Researcher: What is the target?

Modeller: A methylated-DNA--[protein]-cysteine S-methyltransferase, a DNA repair enzyme, from unclassified Thermoplasmatales. The sequence may cover just one domain.

Researcher: The target sequence is: MTMSGHDARRYGETISYSVADTYLGKVVVAYTDNGLCGVTATDSEDNAMEYLRNEFPGAKLSESEAGRKYIERILAYLQGSRVDIPLDFAGTEFQLKVWNALRDIPFGTTVTYSQLASMIGKPNAVRAVANACASNPLPLIIPCHRVVRKNGELGGYGMGIGRKKILLEREGSAKPLEIAHK

Our 69-residue starting minibinder is: MSIEEYLRTKSTERLIELVQITWKLMFGRRAQYLSPEDRRGFAEVFLLAAKILEERHEEEERRRGRGRR

Structure prediction before any mutation:
Amino acid sequence: MTMSGHDARRYGETISYSVADTYLGKVVVAYTDNGLCGVTATDSEDNAMEYLRNEFPGAKLSESEAGRKYIERILAYLQGSRVDIPLDFAGTEFQLKVWNALRDIPFGTTVTYSQLASMIGKPNAVRAVANACASNPLPLIIPCHRVVRKNGELGGYGMGIGRKKILLEREGSAKPLEIAHK
Amino acid sequence: MSIEEYLRTKSTERLIELVQITWKLMFGRRAQYLSPEDRRGFAEVFLLAAKILEERHEEEERRRGRGRR
């Protein structure tokens, strides 16, 4: 038996999901009674199902229309609205620190990976911060797209660099805070 | 002495505090009361402190041999 790298706590659990067409393609949300546990954007129904099977191996996947409200709230959040979405995810202490700091980046603002590392008090952990951003279980609502490289270079993004460009263009902010030089 | 020169005299621990404090001042609950001049000043400290921290990290990596090319 091969051990998966996915969260084994979901084996045998029922995970509800919803899919909607959006300007990002097909947005998929996965959720439990405790809240949102997965988010992605993809190009096809087949890729949406592949995401769900890979993210929640051994889980019982149940399609529901009820989760479309989560998608609507995520889209509102991406336009600058405050939203209240219960979240059901886990991570290491370090990952949680990074993801919580990501949630504090306001709409229309970006930071660099080095700035984020300094913001969490670990300026020497830039690579680890980038890895935590890449492992973000709830992109869009945990706004890792707001973290960029120096000089406005985008860096990577789990849902594709094209979607990162779209998100940043819609927010009107594609580069980090400028250095004030005199 | 420039602000940058002043910040370079500070410990790594103090610079981390300044990054965290200035971020909170720029984007926290009281940010709406900030004048443009004050916001610009906090942004300058944030950016310079973060730059210095990055440089110190790169220097440490170089001394440990990780920066070889």

Where is the site?

Modeller: It centres on the target's helix around Q115 and M119, with neighbouring loops and the tail around L177. Binder helix 2 presents I16, V19, Q20, W23 and F27; helix 4 presents F46, L47, L53, E54 and H57. All structures and binding changes here are computed, and none is confirmed by measurement.

Researcher: The starting design is our incumbent. What do the binder edits I16→T, A43→R and L53→V do?

Modeller: Binding is expected to stay about level, so the incumbent remains. The smaller T16 still meets target G121 and P123, and V53 still meets P123. R43 adds a hydrogen bond to target E178's backbone, and binder E54 adds one to target S114, without net benefit.

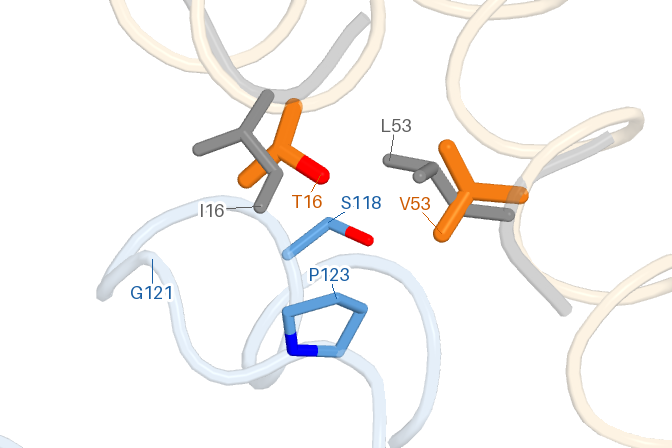
I16→T and L53→V near target S118, G121 and P123, with old side chains gray, new ones orange and target residues blue. Dashes in these pictures mark polar contacts in a single prediction; the text goes by what most predictions agree on, which may be fewer bonds.

Researcher: What about V19→I, Q20→Y and E54→A?

Modeller: They are expected to hurt badly, leaving no reliable placement for the binder. V19 normally rests on target S118 and M119, Q20 hydrogen-bonds to M119's backbone, and E54 forms a salt bridge with target K150. Alanine cannot make that bridge, but any of these edits could be responsible.

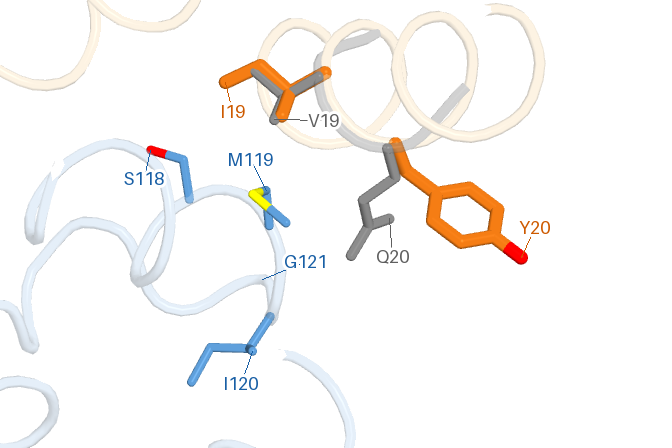
Q20→Y and V19→I, overlaid on the incumbent's pose, beside target S118, M119, I120 and G121.

Researcher: And I16→Q with E44→M?

Modeller: That pair is expected to hurt. Q16 hydrogen-bonds to target S118's backbone but gives up P123, while M44 only grazes target I179. Binder W23 trades target P106 for A101 and D104, and binder F46 and E54 lose contact with target M119 and S114, respectively. The new hydrogen bonding may not repay the lost packing.

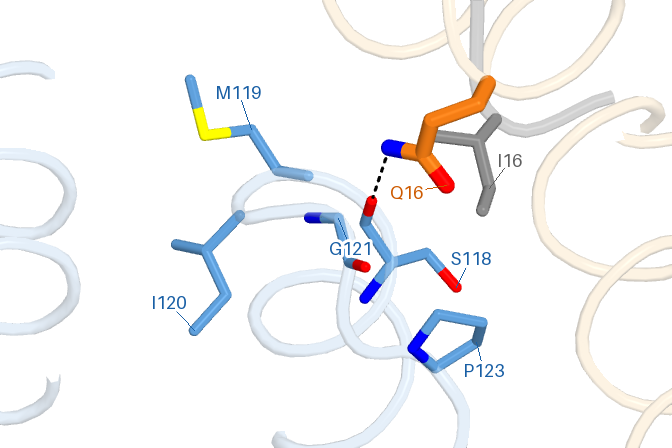
I16→Q beside target S118, M119, I120, G121 and P123.

Researcher: How do R40→W and E60→D fare?

Modeller: They are expected to hurt severely, and the complex becomes uncertain. Both lie in helix 4, where R40 has no lasting target contact and E60 just brushes target N124. Those contacts don't explain the result.

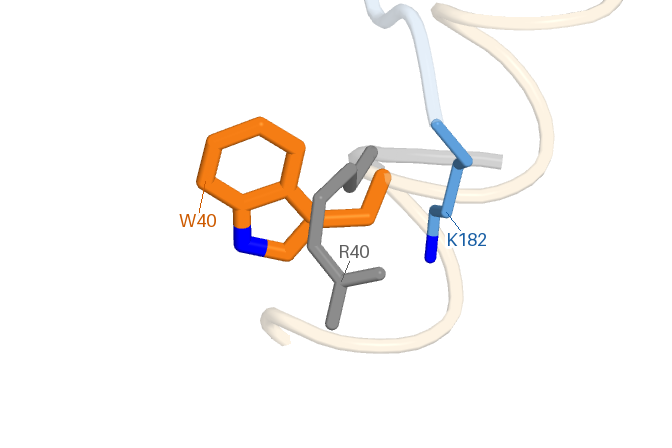
R40→W, overlaid on the incumbent's pose, near target K182.

Researcher: Take E44→D and L47→W.

Modeller: Little change is expected, and neither is kept. Position 44 stays clear of the target. L47 lies against target L177, E178 and I179, whereas the larger tryptophan meets K182 instead, suggesting that the tail offers alternative contacts.

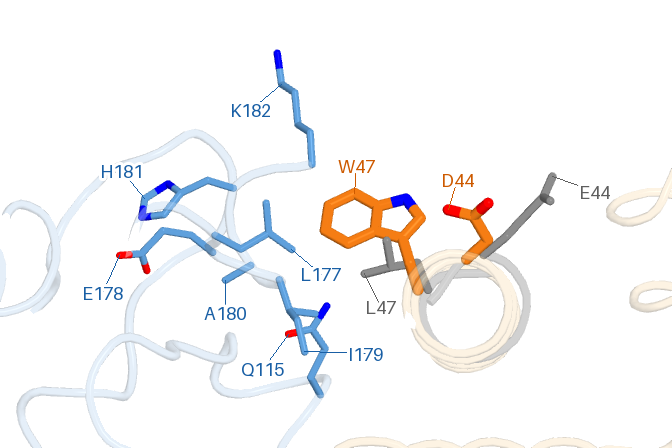
L47→W and E44→D near target Q115 and the tail from L177 to K182.

Researcher: What of L53→I, E54→I and H57→F?

Modeller: The combination is expected to hurt greatly, with no dependable pose. In the incumbent, L53 covers target P123, E54 pairs with K150, and H57 hydrogen-bonds to N124. Hydrophobic side chains can supply neither polar interaction, which plausibly accounts for the loss.

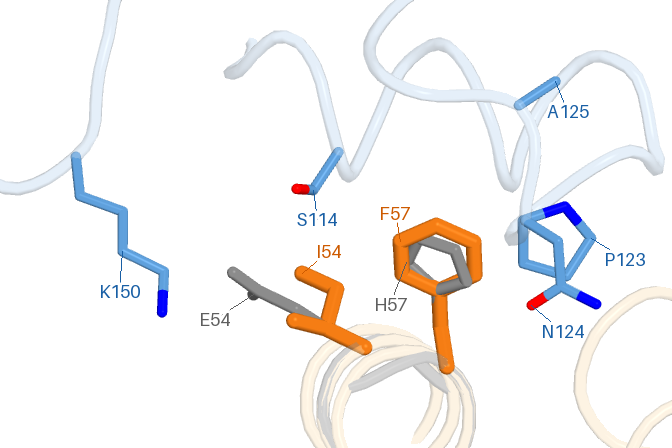
E54→I and H57→F, overlaid on the incumbent's pose, near target S114, P123, N124, A125 and K150.

Researcher: Suppose E44→D comes with E60→I.

Modeller: Expect that to hurt a lot; the binder's placement is again unresolved. D44 was tolerated alongside W47, so suspicion falls on E60→I, though E60's faint contact with target N124 offers little explanation.

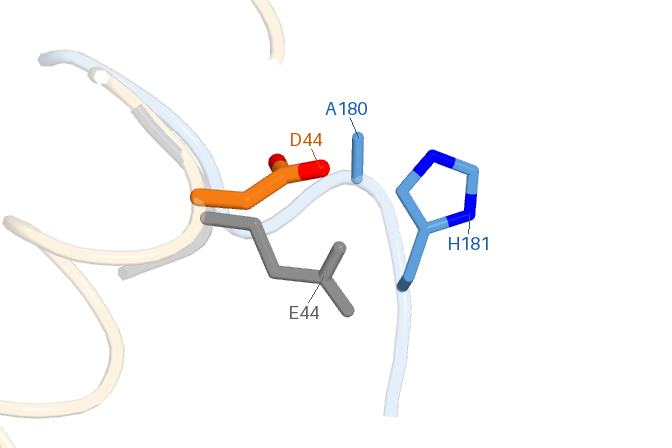
E44→D near target A180 and H181.

Researcher: And R40→Q with E54→Y?

Modeller: These are expected to hurt sharply, yielding no trustworthy complex. R40 has no persistent contact to lose, but E54 sits against target S114 and pairs with K150. Replacing its carboxylate with a bulky, neutral ring is the likelier cause.

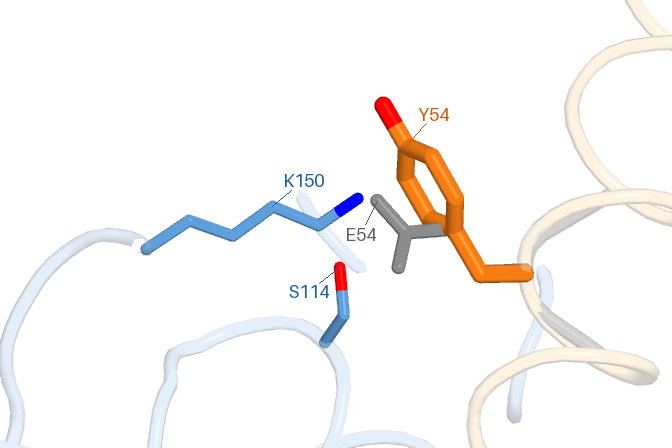
E54→Y, overlaid on the incumbent's pose, beside target S114 and K150.

Researcher: What happens with V19→L and F46→I?

Modeller: They are expected to hurt heavily, and no convincing pose emerges. V19 fits against target S118 and M119, while F46 spans target Q115, M119 and L177. Both replacements are hydrophobic, so shape may matter: leucine needs more room than valine, and isoleucine lacks the ring's broad face.

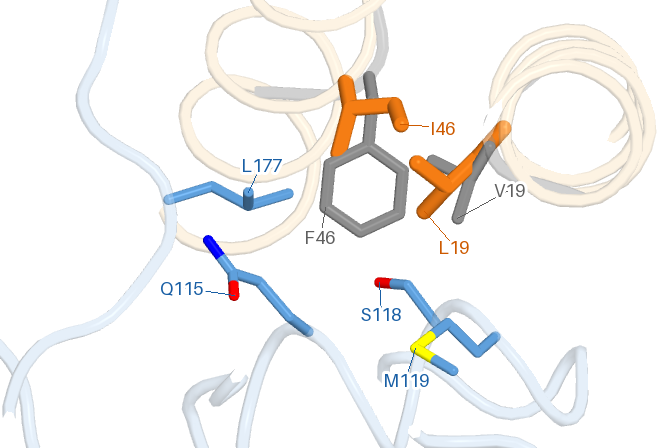
F46→I and V19→L, overlaid on the incumbent's pose, near target Q115, S118, M119 and L177.

Researcher: How about L47→Y, K51→L and H57→N?

Modeller: They are expected to help greatly, and all three enter the incumbent. Y47 only skims target Q115 and E178, where leucine lay along the tail. Position 51 has no regular contact before or after, and N57 stays against target N124 without histidine's hydrogen bond. The contacts don't explain this gain, and no single edit can take the credit.

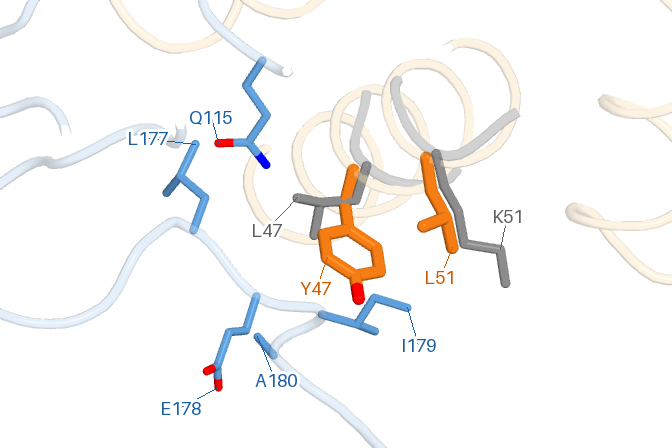
L47→Y and K51→L near target Q115, L177, E178, I179 and A180.

Researcher: From there, Y47→R and E58→R?

Modeller: Together they are expected to hurt considerably. R47 moves onto target I179 and H181, and binder Q20 loses its packing against target M119. E58, in helix 4, forms a salt bridge with target K150; arginine puts a positive charge there instead, so repulsion probably contributes.

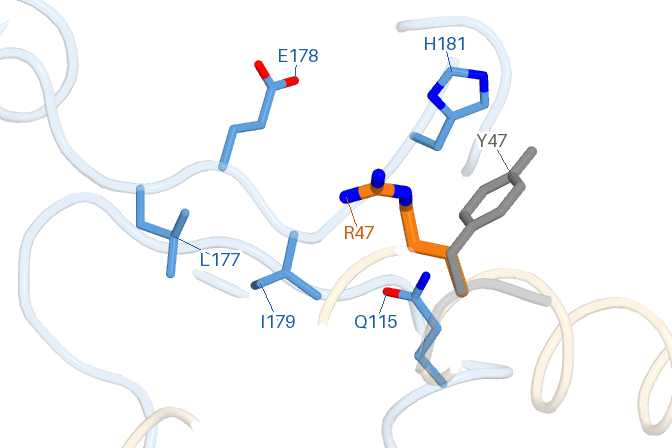
Y47→R near target Q115, L177, E178, I179 and H181.

Researcher: What about F46→I with E54→H?

Modeller: This is expected to hurt badly, leaving the binding mode undefined. It removes both the ring against target Q115, M119 and L177 and the negative charge beside K150. Either loss could suffice.

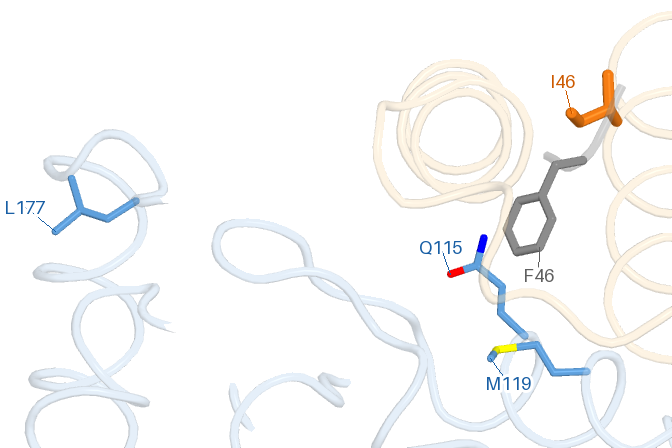
F46→I beside target Q115, M119 and L177.

Researcher: And E54→R with N57→D?

Modeller: Those are expected to hurt severely, with no credible docked arrangement. Arginine reverses the charge facing target K150, while aspartate replaces the neutral amide against N124. An acid added at 57 evidently doesn't compensate for the change at 54.

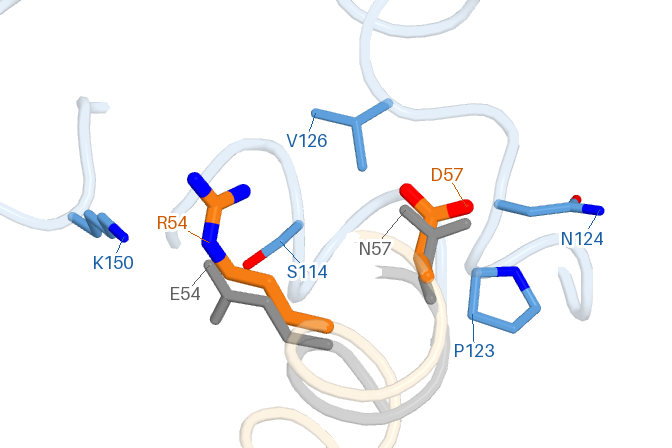
E54→R and N57→D near target S114, P123, N124, V126 and K150.

Researcher: Consider I16→Q, V19→I and A50→Y.

Modeller: The set is expected to hurt a great deal, and the pose becomes unreliable. I16 and V19 normally cover target P123 and M119, respectively, while A50, in helix 4, lightly touches Q115 and S118. Tyrosine may crowd that space, but both other edits have already appeared in losing combinations.

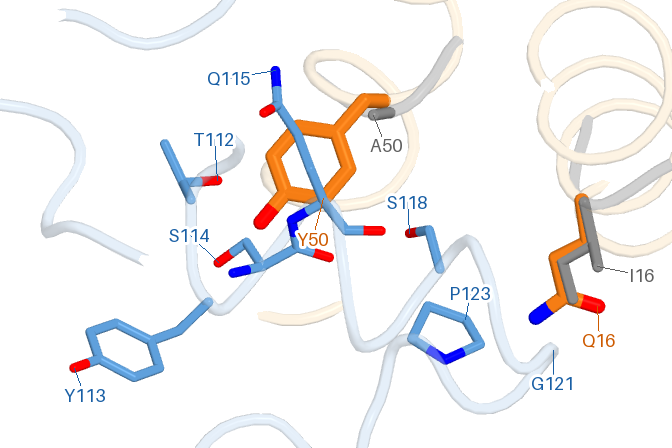
A50→Y and I16→Q, overlaid on the incumbent's pose, near target T112 to Q115, S118, G121 and P123.

Researcher: What do R40→Q and N57→D do together?

Modeller: They are expected to hurt. Q40 loses arginine's glancing contact with target H181, and D57 still rests on N124, so the contacts say little about why. The pose survives, however, which suggests that the edits at 54 drove the larger losses when these two appeared earlier.

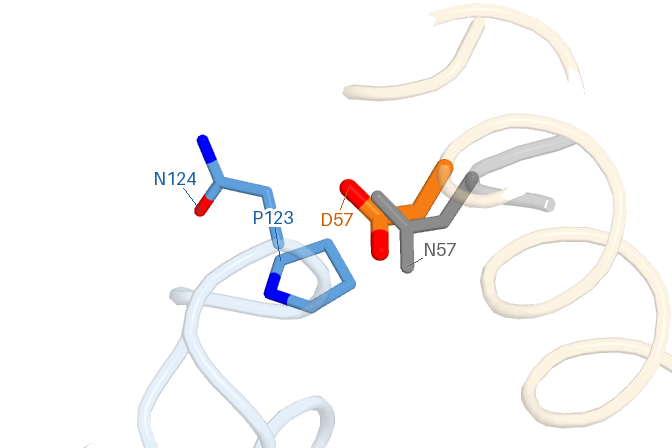
N57→D beside target P123 and N124.

Researcher: How about R39→L and A43→R?

Modeller: This pair is expected to help, and both join the incumbent. In helix 4, position 39 stays off the target, while arginine reaches target L177, which alanine did not. Binder W23 leaves target P106 for A101 and D104, hydrogen-bonding to the latter, and binder F46 loses target M119. Those shifts also accompanied the losing I16→Q and E44→M, so they cannot alone explain the gain. R43's reach may contribute, though it brought no net benefit in the first step.

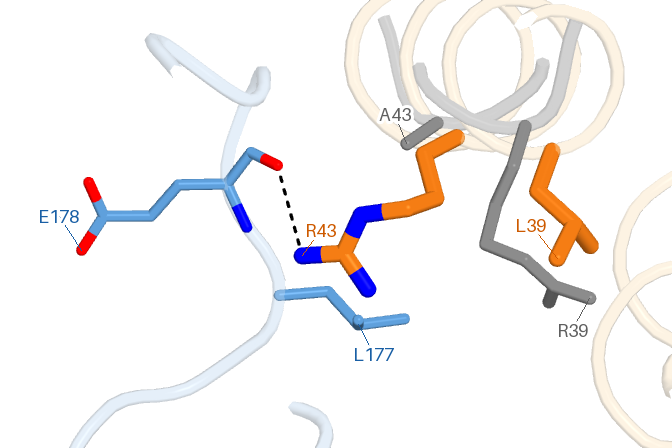
A43→R and R39→L near target L177 and E178.

Researcher: And V19→F, R29→W and R43→L?

Modeller: They are expected to hurt substantially. F19 extends to target Q115, binder K24 gains target M119, and W29, in helix 3, removes a like-charge approach to target R82. But L43 only brushes I179, binder F27 and F46 lose target L177, and binder R40 loses target A180. A loosened hold on the tail may outweigh the gains.

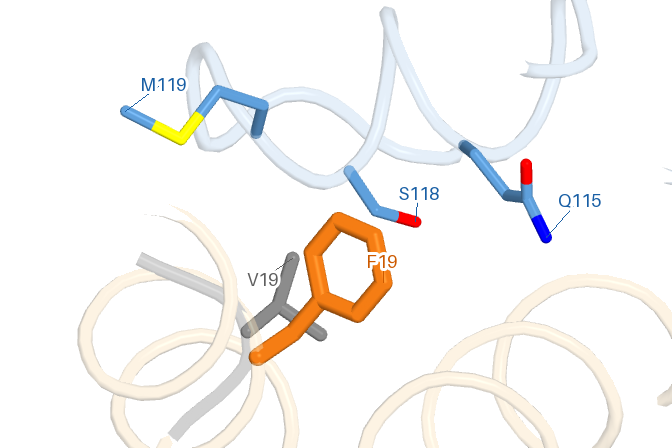
V19→F beside target Q115, S118 and M119.

Researcher: What about M26→Q with R29→P?

Modeller: That is expected to hurt. M26, in helix 2, lies against target L177, which the more polar glutamine scarcely reaches. Proline removes the charge near target R82 but may disturb helix 3. Binder W23 returns to target P106, losing A101 and D104, while binder F46 regains target M119.

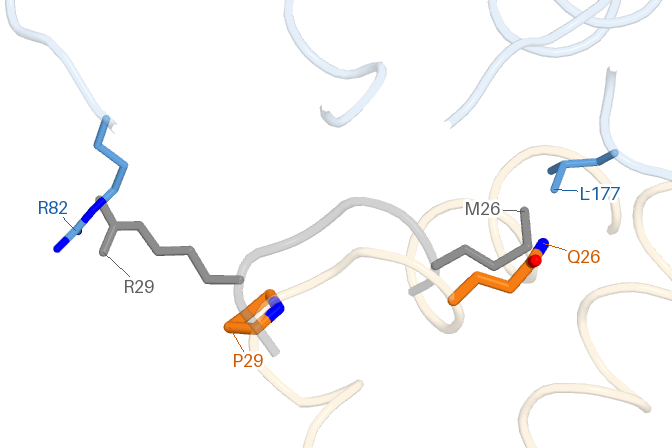
R29→P and M26→Q near target R82 and L177.

Researcher: Which design comes out best overall?

Modeller: The incumbent carrying R39→L, A43→R, L47→Y, K51→L and H57→N. It is predicted to bind far better than the start, with a confidently modelled interface.

Its sequence is: MSIEEYLRTKSTERLIELVQITWKLMFGRRAQYLSPEDLRGFREVFYLAALILEERNEEEERRRGRGRR

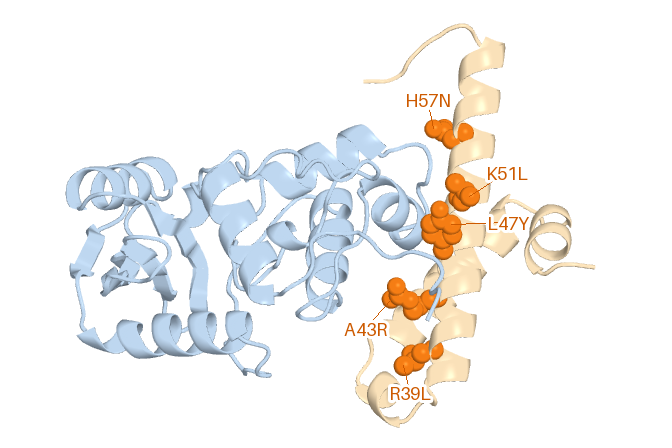
The final complex, with the target pale blue, the binder pale orange and side chains that differ from the start as orange spheres.

Researcher: What does this target want from a binder?

Modeller: The predictions favor hydrophobic packing with a polar edge. Binder W23 sits among target A101, I105, V111, L116 and M119 and hydrogen-bonds to D104. Binder M26, F27, F46 and the long side chain of R43 gather around target L177, with Y47 along the tail. Binder I16 and L53 cover target P123, although smaller residues seem tolerated there.

They also favor a compact V19 and A50 against the target's helix, Q20 for its hydrogen bond to target M119's backbone, acids at binder 54 and 58 facing target K150, and neutral N57 against target N124.

What they disfavor is replacing E54, putting positive charge near target K150, enlarging V19 or giving up F46's ring. Changing E60 also looks risky, for unclear reasons. Every edit came with others, so these preferences remain inferences.